A single lysine stands out on an otherwise mostly hydrophobic patch of a thiol-disulfide isomerase/thioredoxin from Micromonosporaceae. The patch is largely helical, with one glutamate on an adjoining loop, and it is the target of the nanobody below. All structures and binding outcomes here come from computation, not measurement.

Target: MADSVVGEGLDRALLERLGVEPGRVTLLQFSTAFCAPCRAVRRISAEVAALLPEVRHVEVDAESHLDEVRALEIGRTPTLLILDAGGRVTRRATGVPTKPQLIAALAGLLAA

Starting nanobody: EVQLVESGGGLVQAGGSLRLSCVASGIILNDGFLAWYRQPPGNERDWVATIIKGETFYADSVKGRFTVSRDNAKNTLYLQMNSLEPEDTATYYCWDDSHRIWGQGTLVTVSS

Structure prediction before any mutation:
Amino acid sequence: MADSVVGEGLDRALLERLGVEPGRVTLLQFSTAFCAPCRAVRRISAEVAALLPEVRHVEVDAESHLDEVRALEIGRTPTLLILDAGGRVTRRATGVPTKPQLIAALAGLLAA
Amino acid sequence: EVQLVESGGGLVQAGGSLRLSCVASGIILNDGFLAWYRQPPGNERDWVATIIKGETFYADSVKGRFTVSRDNAKNTLYLQMNSLEPEDTATYYCWDDSHRIWGQGTLVTVSS
Repeated sequence: MADSVVGEGLDRALLERLGVEPGRVTLLQFSTAFCAPCRAVRRISAEVAALLPEVRHVEVDAESHLDEVRALEIGRTPTLLILDAGGRVTRRATGVPTKPQLIAALAGLLAA
Repeated sequence: EVQLVESGGGLVQAGGSLRLSCVASGIILNDGFLAWYRQPPGNERDWVATIIKGETFYADSVKGRFTVSRDNAKNTLYLQMNSLEPEDTATYYCWDDSHRIWGQGTLVTVSS
């Protein structure tokens, strides 16, 4: 899984437009309509969110949210951002993560 | 009265083994995220291993050497640690994510 740790908080209004709720860890996925790997990220993210009640999976249609895509510098789909409960981007990954990679990344956030 | 109590720590030579126990009281451990973390001296608490709905996940540094498991009849989470290295020296904590509680910790010291 290729990712980078940003550490900075995002604009609250931007997060609200994307459907991100404060107080929970979010798997924020950017997708387009004809994207086979996006379906894989959706499946894995949904499985993980089902295992972890404080984790939400939010999927955003990138073509319907171009301002937010630009602000977050989303250059390709799928892109998955992992946001902590305060709305900070802690990880950014393009492509399809494995379930173990996703669990490992979340484990540091769940016990903070 | 709700607590997690770790035990099984101690001093061990490199290459040795220890088994840690985490006994829950006041609650019943469920199929949620149950985990071991460790805090090396002077460092932050790091994730070690998780069991969730029967699936196990491990940090890269311990994969192949540590095994997390549970015994529902004893309301206990275990960590079997084999091939111990001095870098495994830490206070080990169990975490029950469903109830958002930590144990008190058990110290493991691995000498060369």

Numbering runs sequentially along each chain and follows no antibody scheme. Every mutant is made from, and compared with, the best nanobody so far: the incumbent.

At the start, the nanobody's Phe33 (CDR1), Ile52, Lys53 and Phe57 (CDR2), and Trp95 (CDR3) lie against the target's nonpolar side chains, as do framework residues Tyr37, Trp47 and Trp102. The nanobody's Glu55 (CDR2) pairs with the target's lysine, Lys99.

What happens with Phe57Asp and Asp97Glu? Prediction: binding is far weaker, and no reliable complex emerges. The nanobody's Phe57 covers the target's Lys99, Pro100 and Ile103, a surface that probably suits a ring better than a small acid. In CDR3, glutamate retains the negative charge that Asp97 holds near the target's Glu54.

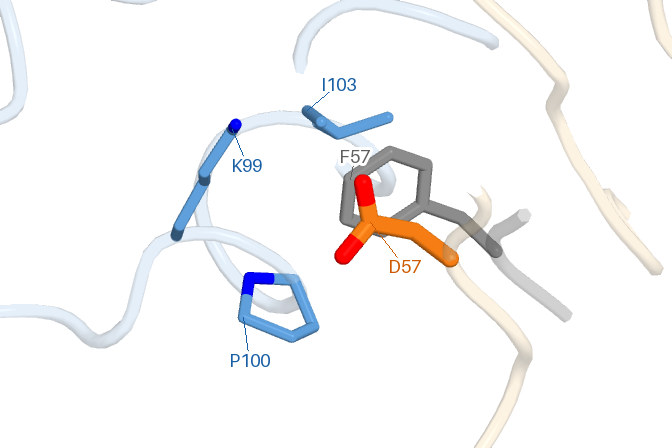
Phe57Asp beside target Lys99, Pro100 and Ile103, with the old side chain gray, the new one orange and target residues blue. In every panel, a dashed line is a polar contact in that particular model; only those that persist from model to model count as bonds in the text.

How do Phe33Gly and Phe57Ile fare? Prediction: they are expected to hurt badly, leaving the binding mode uncertain. Glycine removes the ring resting on the target's Leu52, Ala107 and Leu110, while isoleucine is hydrophobic but lacks phenylalanine's flat face. Either loss could be responsible.

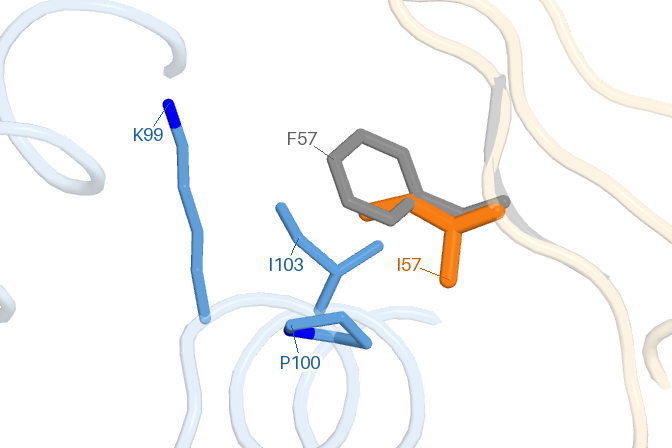
Phe57Ile, overlaid on the earlier pose, near target Lys99, Pro100 and Ile103.

What about Phe33Trp with Thr56Ile? Prediction: the pair is computed to be favorable and becomes the incumbent. Tryptophan keeps phenylalanine's contacts and also reaches the target's Ile103. CDR2 position 56 makes no lasting contact either way, so the broader ring is the likelier, though unproven, cause.

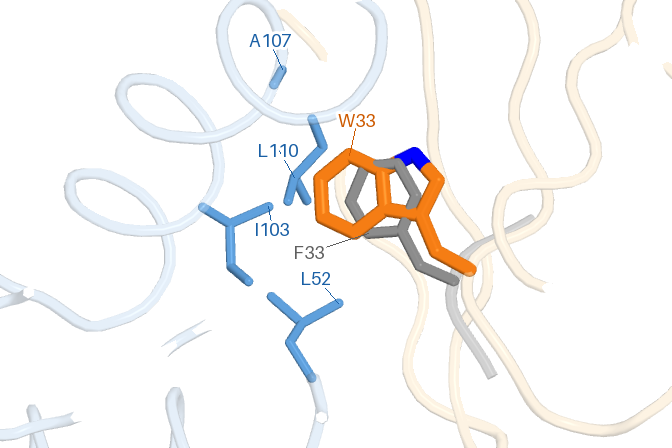
Phe33Trp among target Leu52, Ile103, Ala107 and Leu110.

Where do Glu55Gly and Asp97His lead? Prediction: binding is weaker. Histidine replaces a repulsive charge, touching and hydrogen bonding to both the target's Glu54 and Leu110, the latter through its backbone. Glycine, however, gives up the salt bridge to the target's Lys99, a loss that may outweigh those gains.

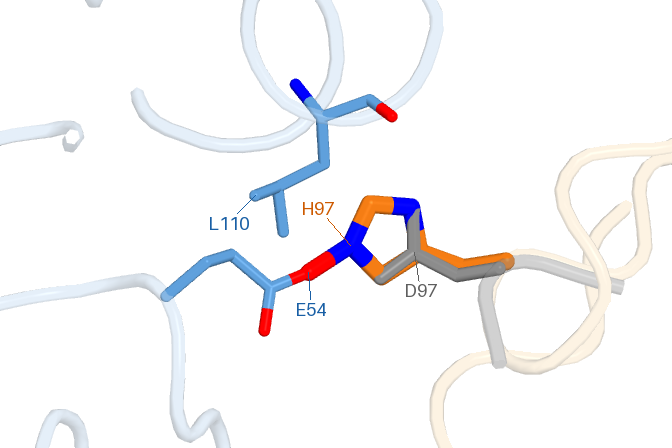
Asp97His with target Glu54 and Leu110.

What do Ile28Thr and Ile52Val do? Prediction: they are expected to help, and both are carried forward. Valine keeps isoleucine's contact with the target's Leu51 but lets go of Leu52, while the nanobody's Phe57 now reaches Leu51 too. The shorter side chain may let CDR2 settle differently. CDR1 position 28 has no steady contact before or after, and its share is unknown.

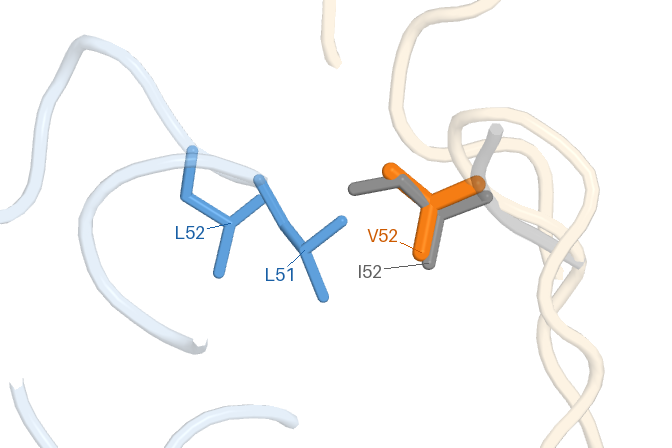
Ile52Val next to target Leu51 and Leu52.

How does Phe57Asp behave alongside Arg100Phe? Prediction: the combination is severely damaging, with no credible docking. Besides losing the ring at position 57, the nanobody loses the CDR3 arginine that hydrogen bonds to the backbone of the target's Leu110. A phenylalanine side chain cannot donate that bond.

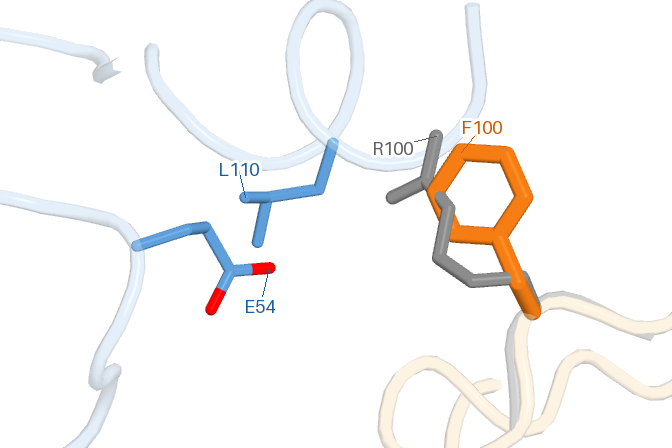
Arg100Phe, overlaid on the earlier pose, near target Glu54 and Leu110.

What follows from Val52Pro and Asp97Ala? Prediction: binding is greatly impaired, and the nanobody cannot be placed with confidence. Alanine removes the like charge near the target's Glu54, which seems harmless in itself. Proline may distort CDR2 where valine meets the target's Leu51.

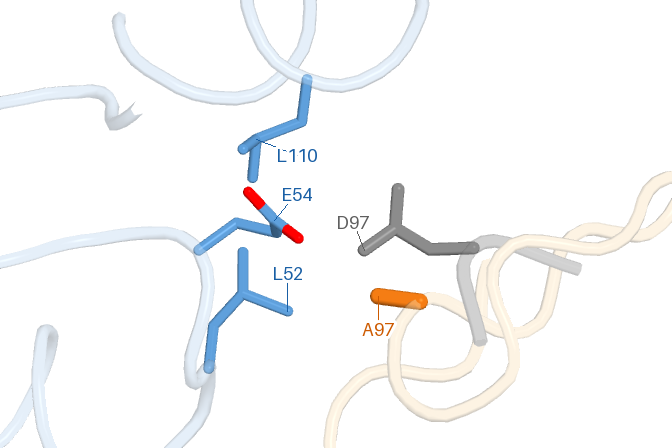
Asp97Ala near target Leu52, Glu54 and Leu110.

And Trp95Phe with Asp97Pro? Prediction: this mutant is computed to be highly unfavorable. Phenylalanine still meets the target's Ala111, and proline only grazes Glu54. Elsewhere, the nanobody's Trp33 loses the target's Ile103 and Ala107, and its Arg100 loses the bond to Leu110, suggesting that a reshaped CDR3 disturbs the wider interface.

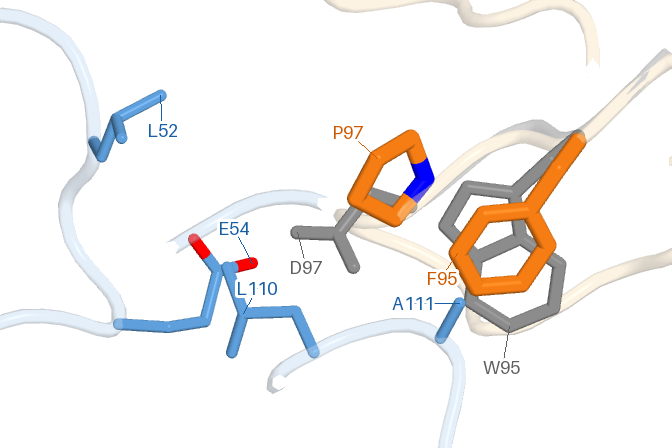
Trp95Phe and Asp97Pro with target Leu52, Glu54, Leu110 and Ala111.

What comes of Val52Tyr and Glu55Asp? Prediction: they are expected to hurt greatly, and no dependable pose remains. Tyrosine may be too bulky for valine's place against the target's Leu51. Aspartate keeps the charge but, being one carbon shorter, may fall short of the target's Lys99.

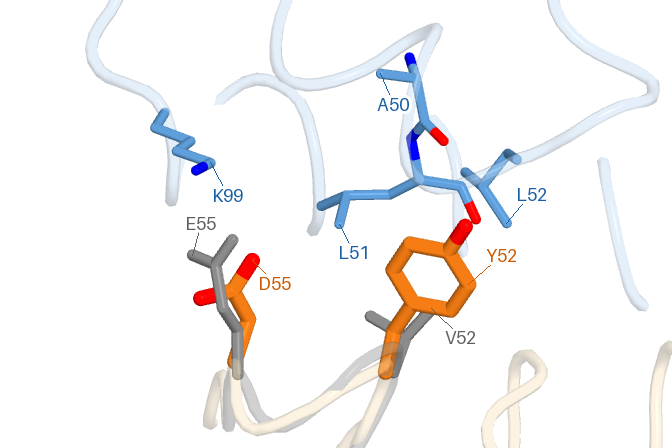
Val52Tyr and Glu55Asp, overlaid on the earlier pose, near target Ala50, Leu51, Leu52 and Lys99.

How about Trp95Leu and Asp97Asn? Prediction: binding is much weaker. Leucine fails to hold the target's Ala111, and asparagine, though neutral, merely brushes Leu110. The nanobody's Trp33 again loses the target's Ile103, and its Arg100 the backbone bond. Both mutants with these losses lack Trp95, so that large ring may brace its surroundings.

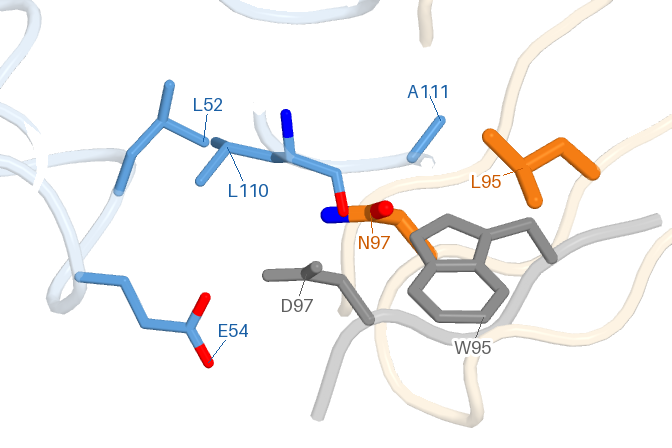
Asp97Asn and Trp95Leu with target Leu52, Glu54, Leu110 and Ala111.

What is the effect of Asn30Ser and Asp97Leu? Prediction: the pair is advantageous, giving a new incumbent. Leucine rests against the target's Glu54 and Leu110, plausibly trading repulsion for nonpolar contact. CDR1 position 30 makes no steady contact, though a contribution cannot be excluded.

The nanobody's Lys53 and Trp95 also gain hydrogen bonds to the target backbone at Ala50 and Leu110, respectively, and its Glu55 now touches Leu51. In exchange, its Tyr37 stops packing against the target's Ala107, and its Arg100 releases Leu110.

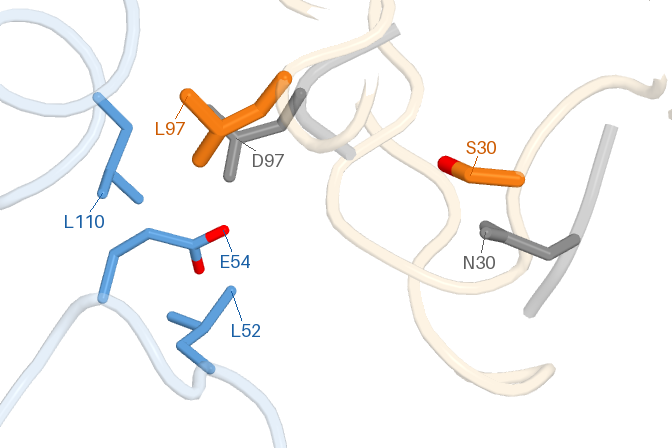
Asp97Leu and Asn30Ser, shown with target Leu52, Glu54 and Leu110.

What do Phe57Pro and Trp95Asp bring? Prediction: they are very damaging, and the complex becomes uncertain. Two rings go at once, one spanning the target's Leu51, Lys99, Pro100 and Ile103, the other covering Ala111 and bonding to Leu110. Neither replacement offers comparable nonpolar surface.

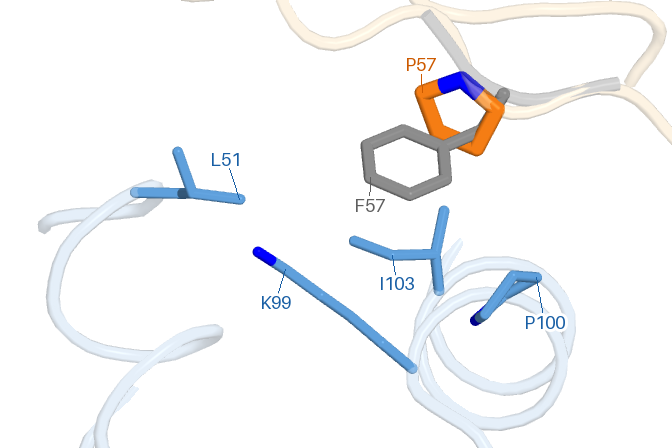
Phe57Pro, overlaid on the earlier pose, near target Leu51, Lys99, Pro100 and Ile103.

How do Trp33Asp and Glu55Gln compare? Prediction: binding is sharply impaired, without a trustworthy pose. Aspartate puts a charge where tryptophan meets the target's Leu52, Ile103, Ala107 and Leu110, probably a poor match. Glutamine has glutamate's length but cannot form its salt bridge with the target's Lys99.

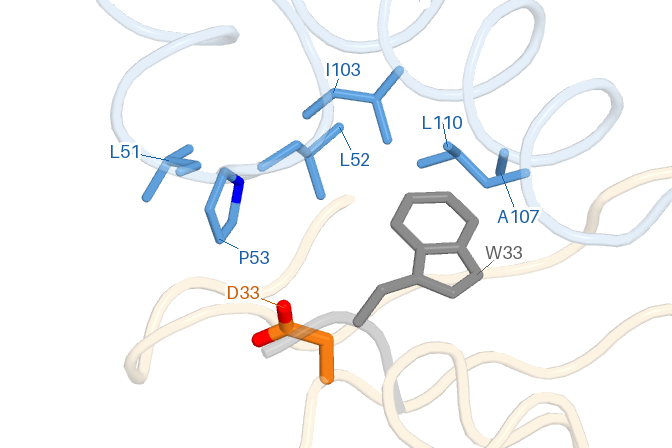
Trp33Asp among target Leu51, Leu52, Ile103, Ala107 and Leu110.

What about Phe57Thr and Leu97Gly? Prediction: they are computed to be strongly unfavorable, with no convincing complex. Threonine is small for the target surface between Leu51 and Ile103, and glycine has no side chain to offer Glu54 and Leu110. Both likely leave gaps.

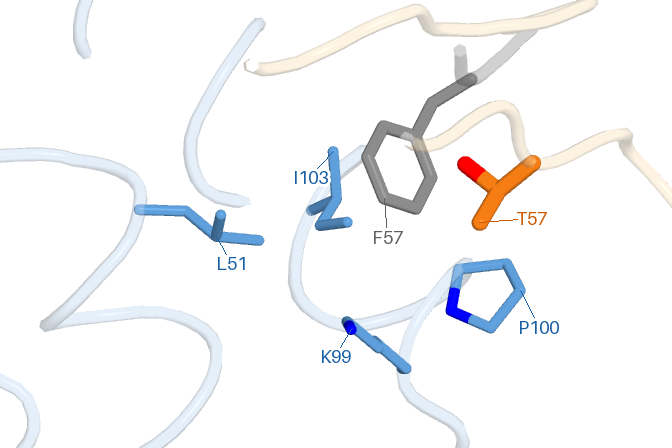
Phe57Thr with target Leu51, Lys99, Pro100 and Ile103.

Where does Trp33Phe with Leu97Gln land? Prediction: it is expected to hurt. The restored phenylalanine misses the target's Ile103, consistent with a benefit from the larger ring. Glutamine keeps leucine's contacts with the target's Glu54 and Leu110, but the nanobody's Trp95 loses its backbone hydrogen bond. Either mutation could carry the cost.

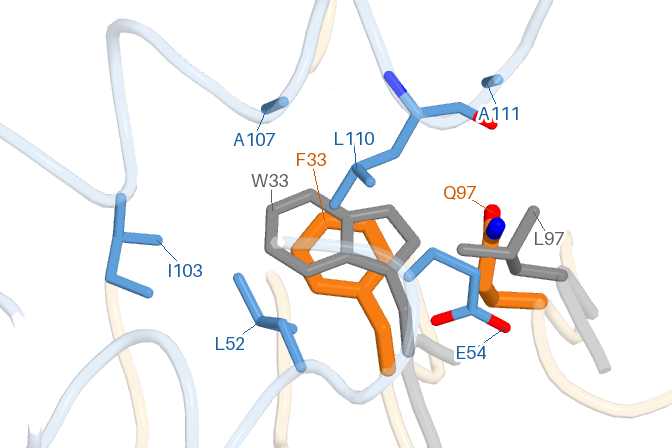
Trp33Phe and Leu97Gln with target Leu52, Glu54, Ile103, Ala107, Leu110 and Ala111.

What happens with Phe57His and Leu97Ser? Prediction: binding is far weaker, and the pose is unresolved. Histidine offers the target's Pro100 and Ile103 a ring, but a smaller, more polar one. Serine probably cannot cover the target's Leu110 as leucine does.

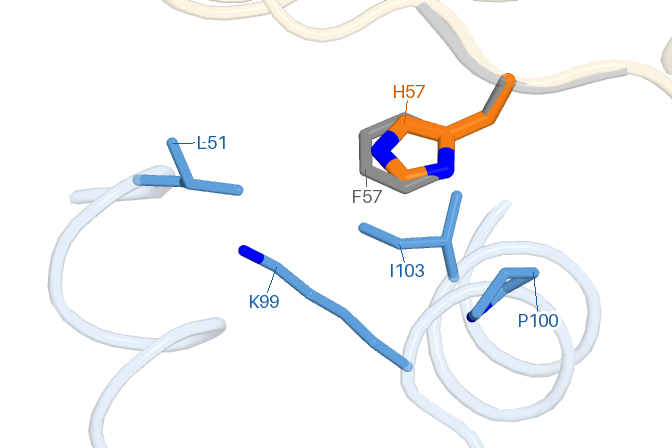
Phe57His, overlaid on the earlier pose, near target Leu51, Lys99, Pro100 and Ile103.

How do Thr50Asn and Phe57Ser perform? Prediction: the pair is severely damaging, leaving no reliable binding mode. The nanobody's Thr50 in CDR2 has no steady target contact, so suspicion falls on exchanging the Phe57 ring for a small hydroxyl group, although asparagine could disturb the loop.

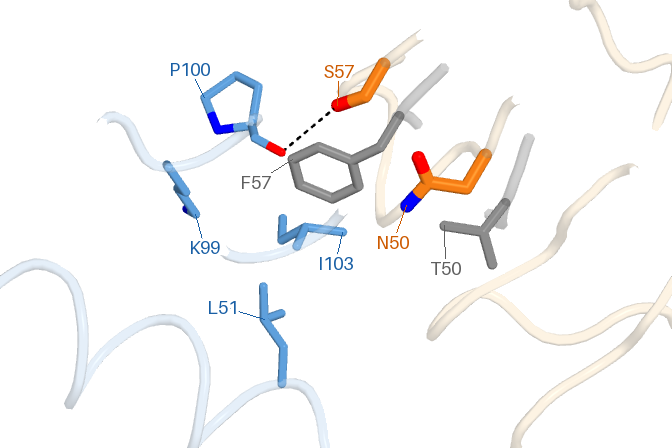
Phe57Ser and Thr50Asn, shown with target Leu51, Lys99, Pro100 and Ile103.

What does Phe57Ile do with Ser98Leu? Prediction: they impair binding heavily, and no confident placement is found. The nanobody's Ser98 in CDR3 only skims the target's Glu54, so there is little contact to lose, though leucine might crowd it. Isoleucine's second poor showing at position 57 suggests that hydrophobicity alone is insufficient there.

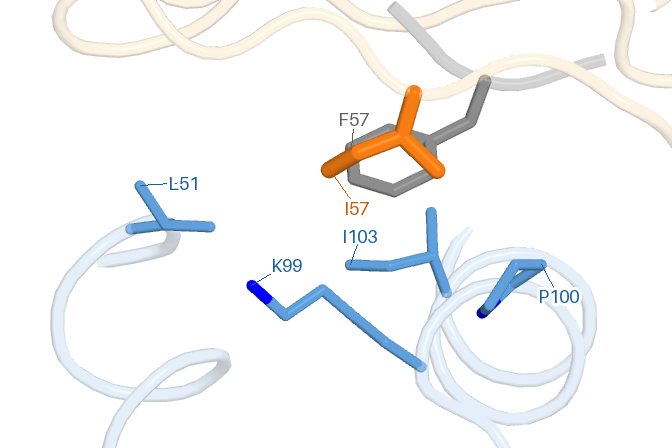
Phe57Ile with target Leu51, Lys99, Pro100 and Ile103.

The best design overall carries Ile28Thr, Asn30Ser, Phe33Trp, Ile52Val, Thr56Ile and Asp97Leu. Its interface is modelled with confidence, and its predicted binding is far stronger than the starting nanobody's.

Final nanobody: EVQLVESGGGLVQAGGSLRLSCVASGITLSDGWLAWYRQPPGNERDWVATIVKGEIFYADSVKGRFTVSRDNAKNTLYLQMNSLEPEDTATYYCWDLSHRIWGQGTLVTVSS

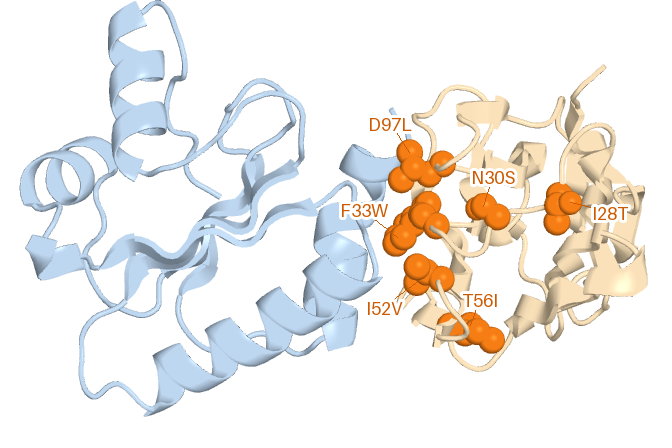
The final complex, with the target pale blue, the nanobody pale orange and side chains that differ from the start as orange spheres.

Because the mutations come in pairs, the lessons for single positions are inferences. The predictions favor broad aromatic side chains on this target's helices: the nanobody's Trp33 over Leu52, Ile103, Ala107 and Leu110, its Phe57 over Leu51, Lys99, Pro100 and Ile103, and its Trp95 over Ala111 with a hydrogen bond to the Leu110 backbone. Framework residues Tyr37, Trp47 and Trp102, never varied, extend that cover.

Around this core, the predictions favor a compact valine at nanobody position 52 against the target's Leu51, glutamate at 55 to pair with Lys99, and leucine at 97 beside Glu54 and Leu110. They argue against shrinking or charging the aromatic positions, placing proline or a bulky ring at 52, and setting an acid next to the target's Glu54.